The binder covers a mixed surface of helices, loops and strands, with exposed aromatic and aliphatic side chains alongside several glutamates. The target is a gamma-glutamylcyclotransferase AIG2-like domain-containing protein from Myxococcia, and the binder is a 93-residue minibinder.

Target sequence: MKRALDWIALYGSLMRGLGGMNSLGISDRMRYVGPCICAGELFDLGGYPGLRLGEARVVGELYAILDPQVLEILDEFEGFDPERPRESLYLRERTDLIDPPQMRAWVYRYNHVPDARARIGSGDWRAHLHSRSGT

Starting binder: MKKIDLEELKKALREAAKKALYGKKSEEYKAEARIEFKKEIGFLYAVFKDKPEKYEKFRKIAKKIFKLAYAESEEEIEEILDEIEKEMKEILE

Here is the predicted structure of the unmutated complex.
């Protein structure tokens, strides 16, 4: 008997080495699968990134969700309320990844209009943090 | 060292909530405040991650913290902050 796996693409603080997943206490309920590329644009919202869906490339990491209750914790942290989508900080939606091709995964996309000047041209949050630290 | 200074936490949350309150009440200003709340409390999940009962209580406190972006007065901000402080003290002991 196979359980259906659910996939999530993470592009920000929850990625490996950035501390967020461990801080939320959910690391043992997620499994790293590999790198991925989301279709969209990335913005620096002041210490957290925001993805807006689109045609550019955003560097991320793909995870299998081993315990679906982890989505409750993530929704709370990301501010997604399915009953009040207009008030949500991020929306959780399934999207087609650029890479791996034909892979659909959950993604948290930013629900508001970011400052266009905050766009991260590389689409790579990890690289963005390194360039900003200057160290 | 994971030292939790509740007065510093309250101060940071208050400043972000006031920006949302006085930012013409636009959804963008409320979103900015919630980003700041995430920054201020993200590490607190780790404090309780191995203590399931306290972790569940902290999740409820976090929901109340995010409500600050929608407070309609400085008085309401302070009322919510006082509740947060009380509840945090209960789980930090």
């Amino acid at each position: 008997m196979k359980r259906a796996l659910d996939w999530i693409a993470l592009y920000g603080s929850l990625m490996r080495g950035l501390g967020g997943m461990n801080s939320l206490g959910i690391s043992d309920r997620m499994r790293y699968v590999g790198p991925c590329i989301c279709a969209g644009e990335l913005f620096d919202l002041g210490g957290y990134p925001g993805l807006r869906l689109g045609e550019a490339r955003v560097v991320g990491e793909l995870y299998a969700i081993l315990d679906p209750q982890v989505l409750e914790i993530l929704d709370e942290f990301e501010g997604f309320d399915p009953e009040r989508p207009r008030e949500s900080l991020y929306l959780r939606e399934r999207t087609d990844l650029i890479d791996p091709p034909q892979m659909r995964a959950w993604v948290y996309r930013y629900n508001h209009v970011p400052d266009a000047r905050a766009r991260i041209g590389s689409g790579d949050w990890r690289a963005h943090l390194h360039s900003r630290s200057g160290t | 060292m994971k030292k939790i200074d509740l007065e510093e936490l309250k101060k940071a949350l208050r400043e972000a909530a006031k920006k949302a309150l006085y930012g013409k009440k636009s959804e963008e200003y409320k979103a900015e405040a919630r980003i700041e709340f995430k920054k201020e409390i993200g590490f607190l999940y780790a404090v309780f991650k191995d203590k399931p009962e306290k972790y569940e209580k902290f999740r409820k406190i976090a929901k109340k913290i995010f409500k600050l972006a929608y407070a309609e007065s400085e008085e309401e901000i302070e009322e919510i902050l006082d509740e947060i402080e009380k509840e945090m003290k209960e789980i930090l002991e």

On binder helix 2, R34 and I35 lie against target L89, K38 and K39 against target Y48, and Y45 against target L24 and F77. Helix 3 pairs its R59 and K63 with target E76. All structures and binding effects here come from computation, not experiment. Each step makes one binder mutation in the template, the best design so far.

## Step 1: Y70N

Y70N, in helix 3, lowers predicted affinity. The tyrosine hydrogen-bonds to the backbone of target E87, and asparagine still bonds to that residue. Binder K38 loses its bond to the target F77 backbone, but other contacts form, leaving the cause unclear.

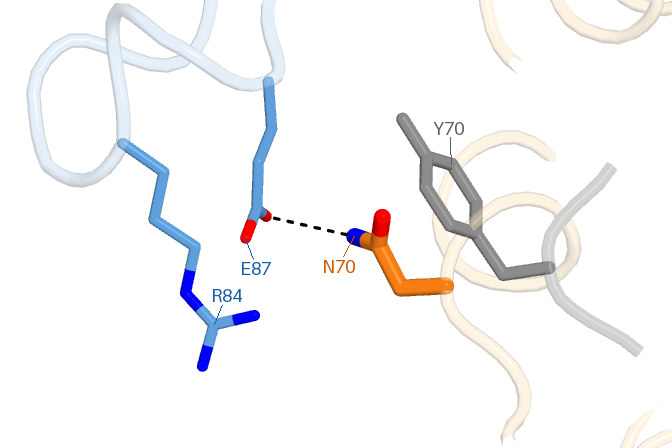
Y70N near target R84 and E87, with the old side chain gray, the new one orange and target residues blue. Dashes in these pictures mark polar contacts in a single prediction; the text counts only contacts that most of the models share.

## Step 2: R34I

R34I, in helix 2, gives a far poorer predicted binder. Arginine bonds to the target E87 backbone and rests on target L89; with isoleucine, the binder cannot be placed reliably. A short hydrocarbon presumably cannot replace that long polar reach.

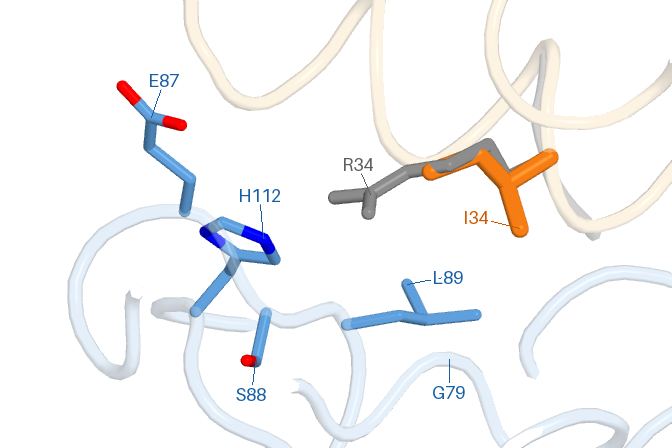
R34I with target E87, S88, L89 and H112.

## Step 3: A46S

A46S, in helix 2, is predicted to improve binding and enters the template. Like alanine, serine sits against target S23 with a backbone-to-backbone hydrogen bond. Binder I41 now meets target F77, while binder Y55 loses its packing against target L24. The hydroxyl has no evident bonding partner, so the gain may reflect a subtle reseating.

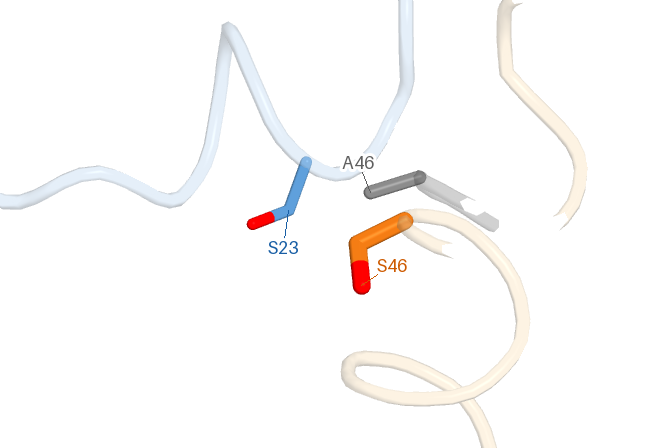
A46S beside target S23.

## Step 4: A31R

Predicted affinity is lower with A31R, in helix 2. Alanine rests against target H112; arginine keeps that contact and adds packing and a hydrogen bond with target Y110. Binder I41 leaves target F77, however, suggesting that the bulk shifts the helix.

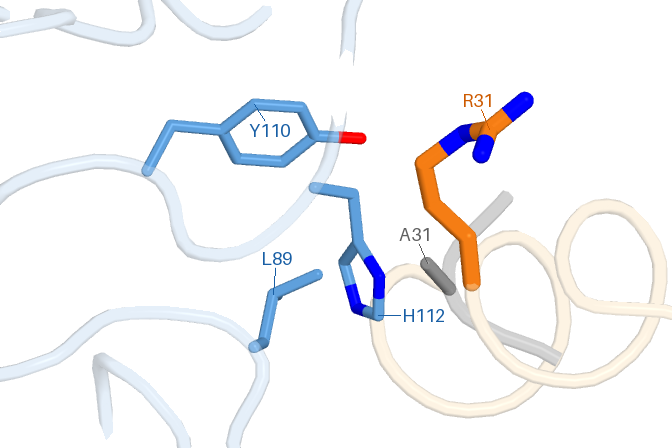
A31R with target L89, Y110 and H112.

## Step 5: K38E

K38E is predicted to impair binding. Lysine lies against target Y48 and F77 and forms a salt bridge with target E78, which glutamate would probably repel. The binder adopts a different pose, pairing its E38 with target R104.

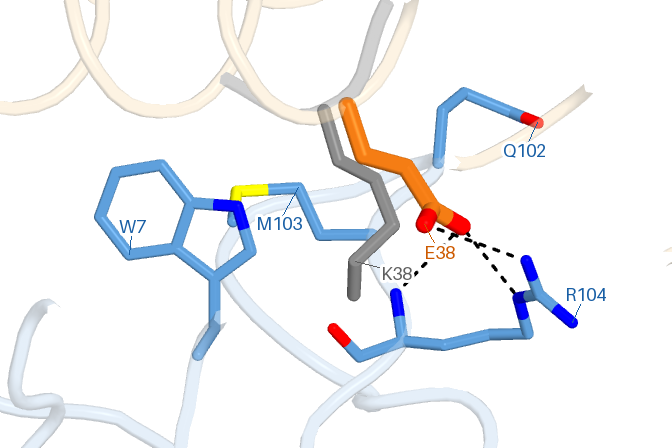
K38E near target W7, M103 and R104, with the old binder laid onto the new pose.

## Step 6: A31M

A31M makes a poorer predicted binder. Methionine gives up alanine's packing against target H112 and only grazes target L45 and Y110. Binder E27 gains a bond to target H112, but the longer side chain seems to find no snug fit.

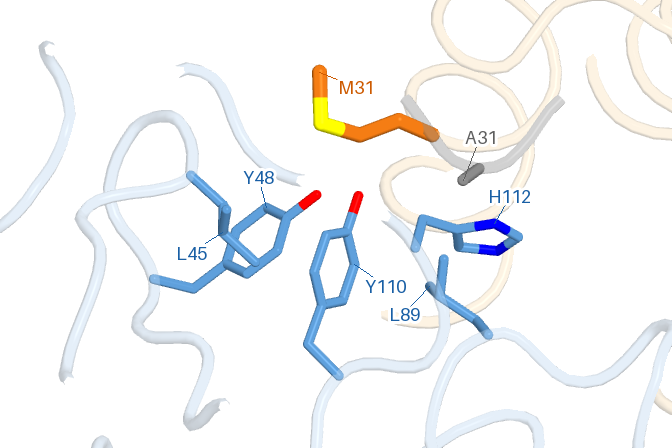
A31M among target L45, Y110 and H112.

## Step 7: K38V

With K38V, predicted affinity is much lower. No dependable pose emerges. Valine lacks both the long stem that lies along the target's aromatic rings and the charge that meets target E78, so hydrophobicity alone appears insufficient.

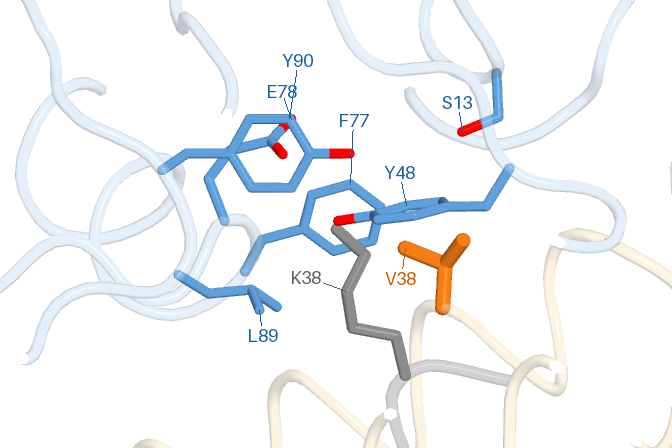
K38V with target Y48, F77, E78 and Y90.

## Step 8: R34T

R34T is predicted to impair binding severely. Threonine still touches target L89 but loses the bond to the target E87 backbone, and binder I41 comes off target F77. Its hydroxyl probably sits too near the helix to stand in for arginine's tip.

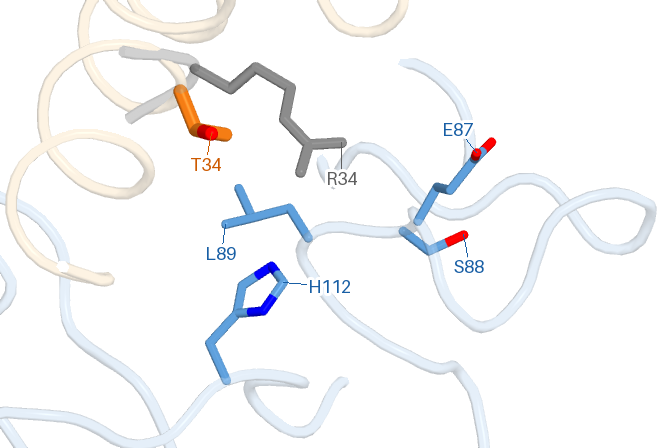
R34T near target E87, L89 and H112.

## Step 9: K63L

K63L, in helix 3, yields a much poorer predicted binder. Lysine lies against target E76 in a salt bridge, whereas the leucine variant has no reliable placement. Removing a positive charge beside this acidic patch is a plausible cause.

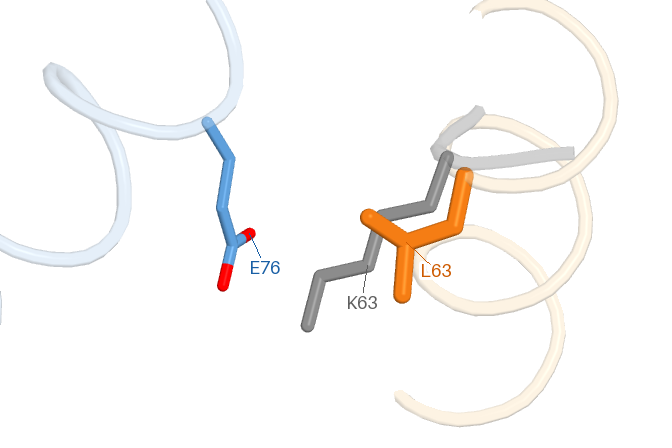
K63L beside target E76, with the variant laid onto the earlier pose.

## Step 10: E27M

E27M, in helix 2, lowers predicted affinity. Glutamate only brushes target H112, while methionine packs against target H112 and E87, and binder R34 gains a salt bridge to the latter. These added contacts do not explain the decline.

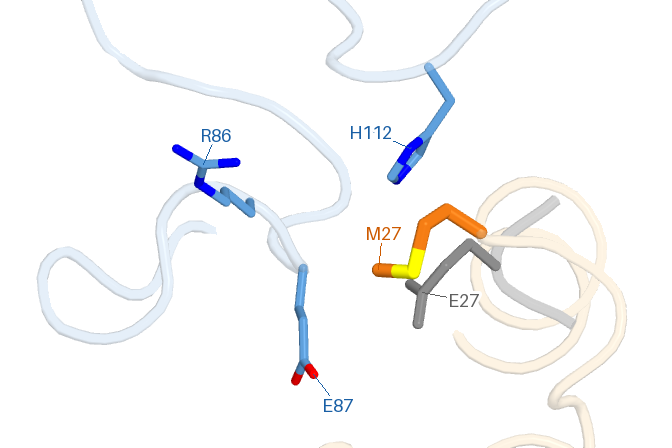
E27M with target R86, E87 and H112.

## Step 11: E27K

E27K is a poorer predicted binder too. Lysine skims target H112 just as glutamate does. Elsewhere, binder R59 loses its salt bridge to target E76 and binder E56 gains one to target R29. Both replacements at position 27 remove a negative charge, which may matter despite little direct contact.

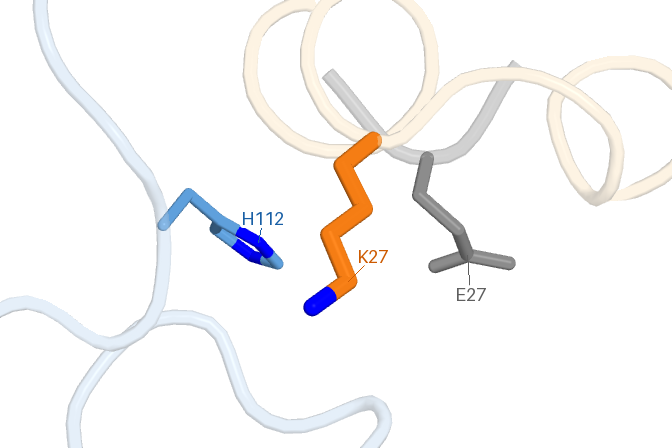
E27K beside target H112.

## Step 12: E56I

Predicted affinity is far lower with E56I, in helix 3. The glutamate makes only glancing contact with target Q69, yet the variant finds no convincing pose. So slight a contact cannot account for the loss.

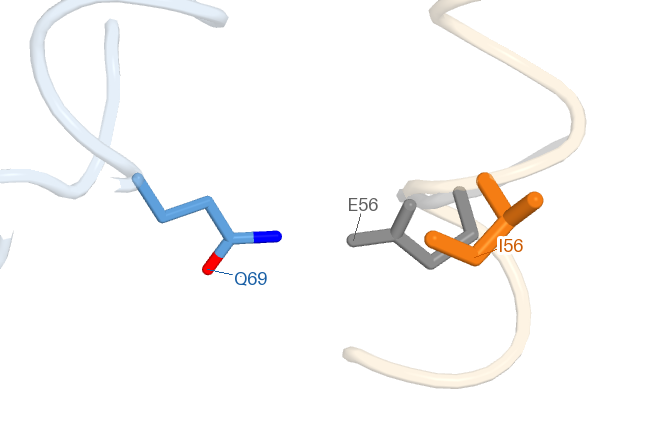
E56I near target Q69, with the variant laid onto the earlier pose.

## Step 13: F66Y

With F66Y, in helix 3, predicted affinity is higher, and the mutation joins A46S in the template. Phenylalanine scarcely reaches target E76 and F77. Tyrosine hydrogen-bonds to the target F77 backbone and packs against target F77 and G79, while binder R59 settles against target E76. The added hydroxyl likely anchors a ring that was only loosely engaged.

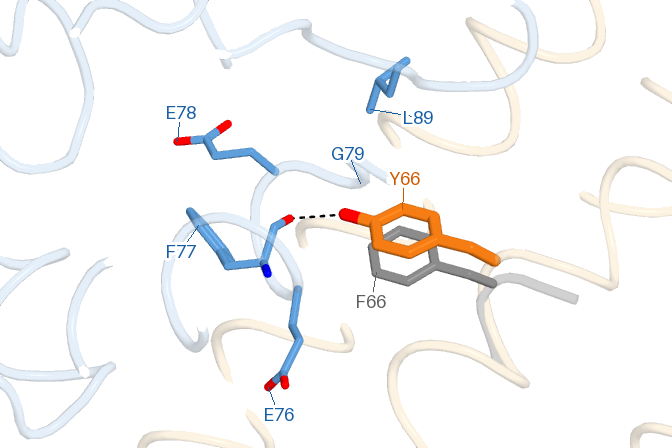
F66Y with target E76, F77 and G79.

## Step 14: K39D

K39D is predicted to impair binding greatly. Lysine bonds to the target G46 backbone and lies along target Y48; aspartate offers just a hydrogen bond to that tyrosine. Binder Y45 also loses target I73 and E76. A short carboxylate cannot donate to a backbone carbonyl or cover much of a ring, which probably explains the cost.

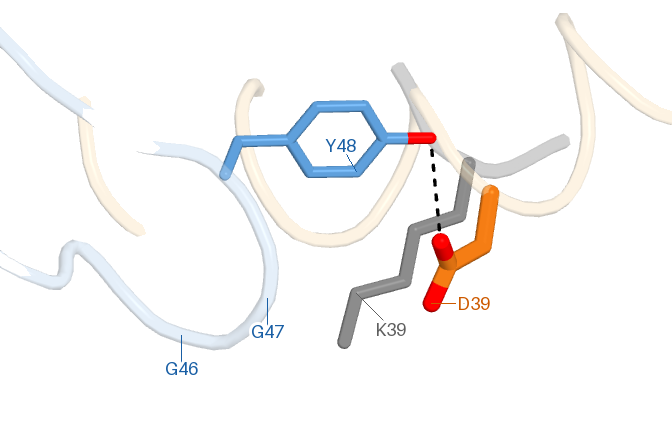
K39D near target G46, G47 and Y48.

## Step 15: A31V

A31V gives a far poorer predicted binder. Valine adds target Y110 to alanine's contact with target H112, but binder Y66 stops packing against target F77. Branching close to the backbone may crowd this spot, and valine also suits a helix less well.

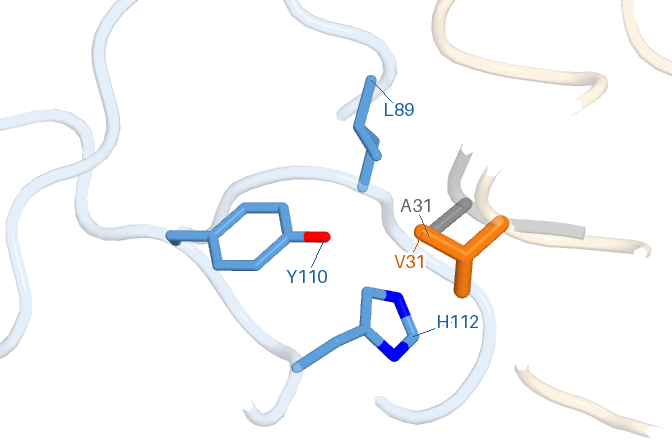
A31V with target L89, Y110 and H112.

## Step 16: K67R

K67R, in helix 3, leaves predicted affinity about the same and is not kept. Neither side chain holds a steady contact with the target, and the charge is conserved.

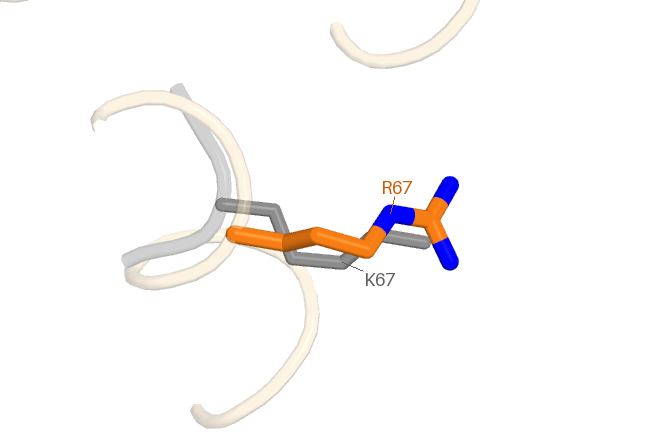
K67R, with no target residue close enough to draw.

## Step 17: D5N

D5N makes little difference to predicted binding, so the template stays. This loop position has no lasting target contact as either aspartate or asparagine.

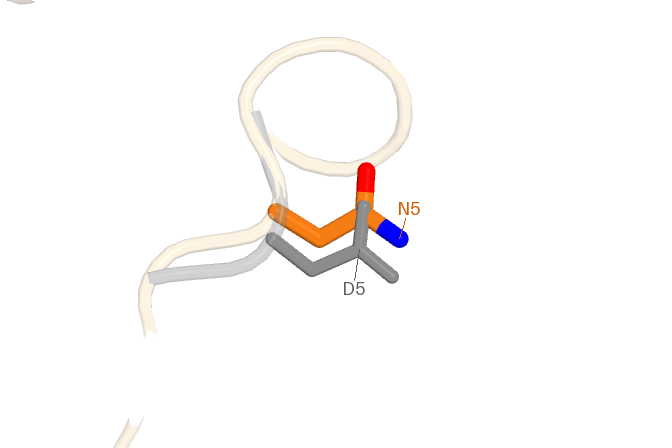
D5N, with no target residue in range.

## Step 18: E28Y

E28Y, in helix 2, is a comparable predicted binder and is not carried forward. Glutamate grazes target V113, and tyrosine merely grazes target V113 and D115, apparently burying little of its ring.

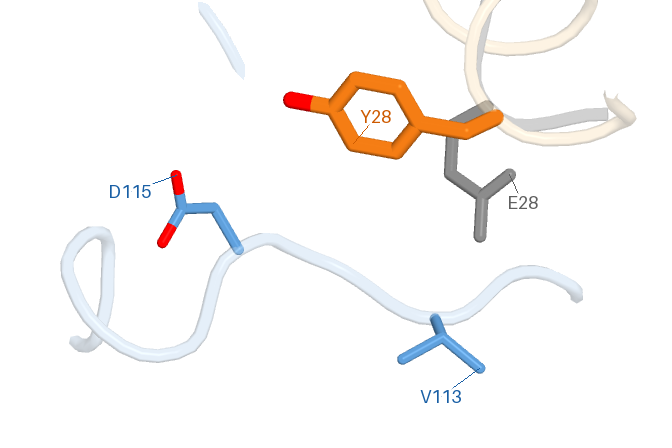
E28Y beside target V113 and D115.

## Step 19: R34Y

Predicted affinity is much lower with R34Y. Tyrosine preserves the bond to the target E87 backbone and the packing against target L89, but loses the bond arginine makes to target H112 in this template. Binder K39, Y45 and K49 also shed contacts, so the rigid ring may displace helix 2.

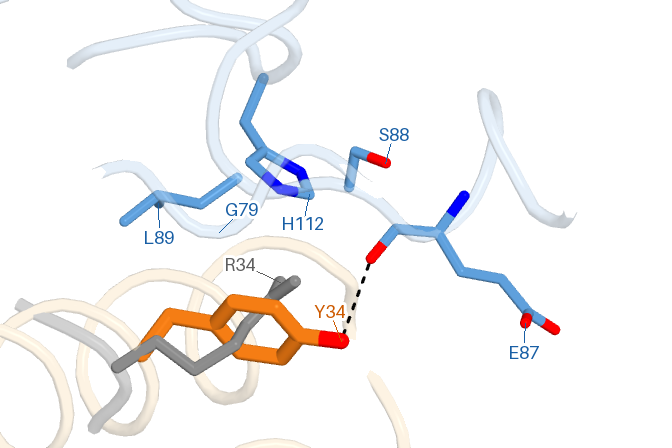
R34Y among target E87, L89 and H112.

## The resulting design

The best design carries A46S and F66Y. It is a far better predicted binder than the starting design, with a confidently modelled interface.

Final binder: MKKIDLEELKKALREAAKKALYGKKSEEYKAEARIEFKKEIGFLYSVFKDKPEKYEKFRKIAKKIYKLAYAESEEEIEEILDEIEKEMKEILE

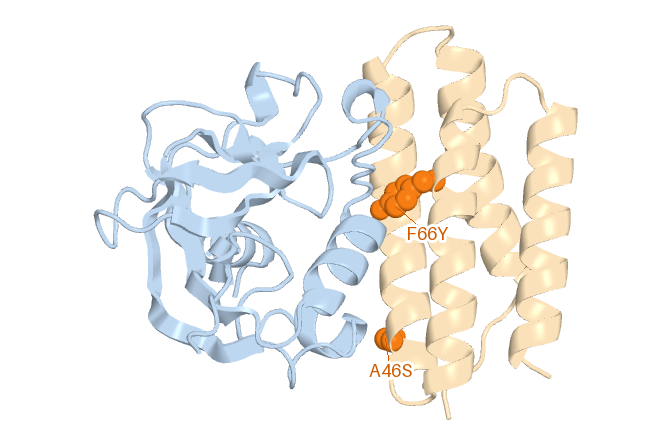
The final complex, with the target pale blue, the binder pale orange, and the A46S and F66Y side chains as orange spheres.

## What the target wants

The predictions favor long, basic side chains on binder helix 2, whose stems pack while their tips make polar contacts: R34 to target E87 and H112, K38 to target E78, and K39 to the target G46 backbone. Binder I35 and Y45 cover the nearby hydrophobic surface, though neither is varied here. Position 31 does best as alanine, and position 46 does better as serine.

On helix 3, they favor tyrosine at 66 to engage the target F77 backbone, while binder R59 pairs with target E72 and E76. Binder E27, E56 and K63 are worth keeping, although none holds a firm contact in the final model. They disfavor enlarging position 31, replacing the basic residues at 34, 38 and 39 with short or acidic ones, and putting tyrosine at 34. Extra local contacts are a poor guide on their own, especially when others are lost along the interface.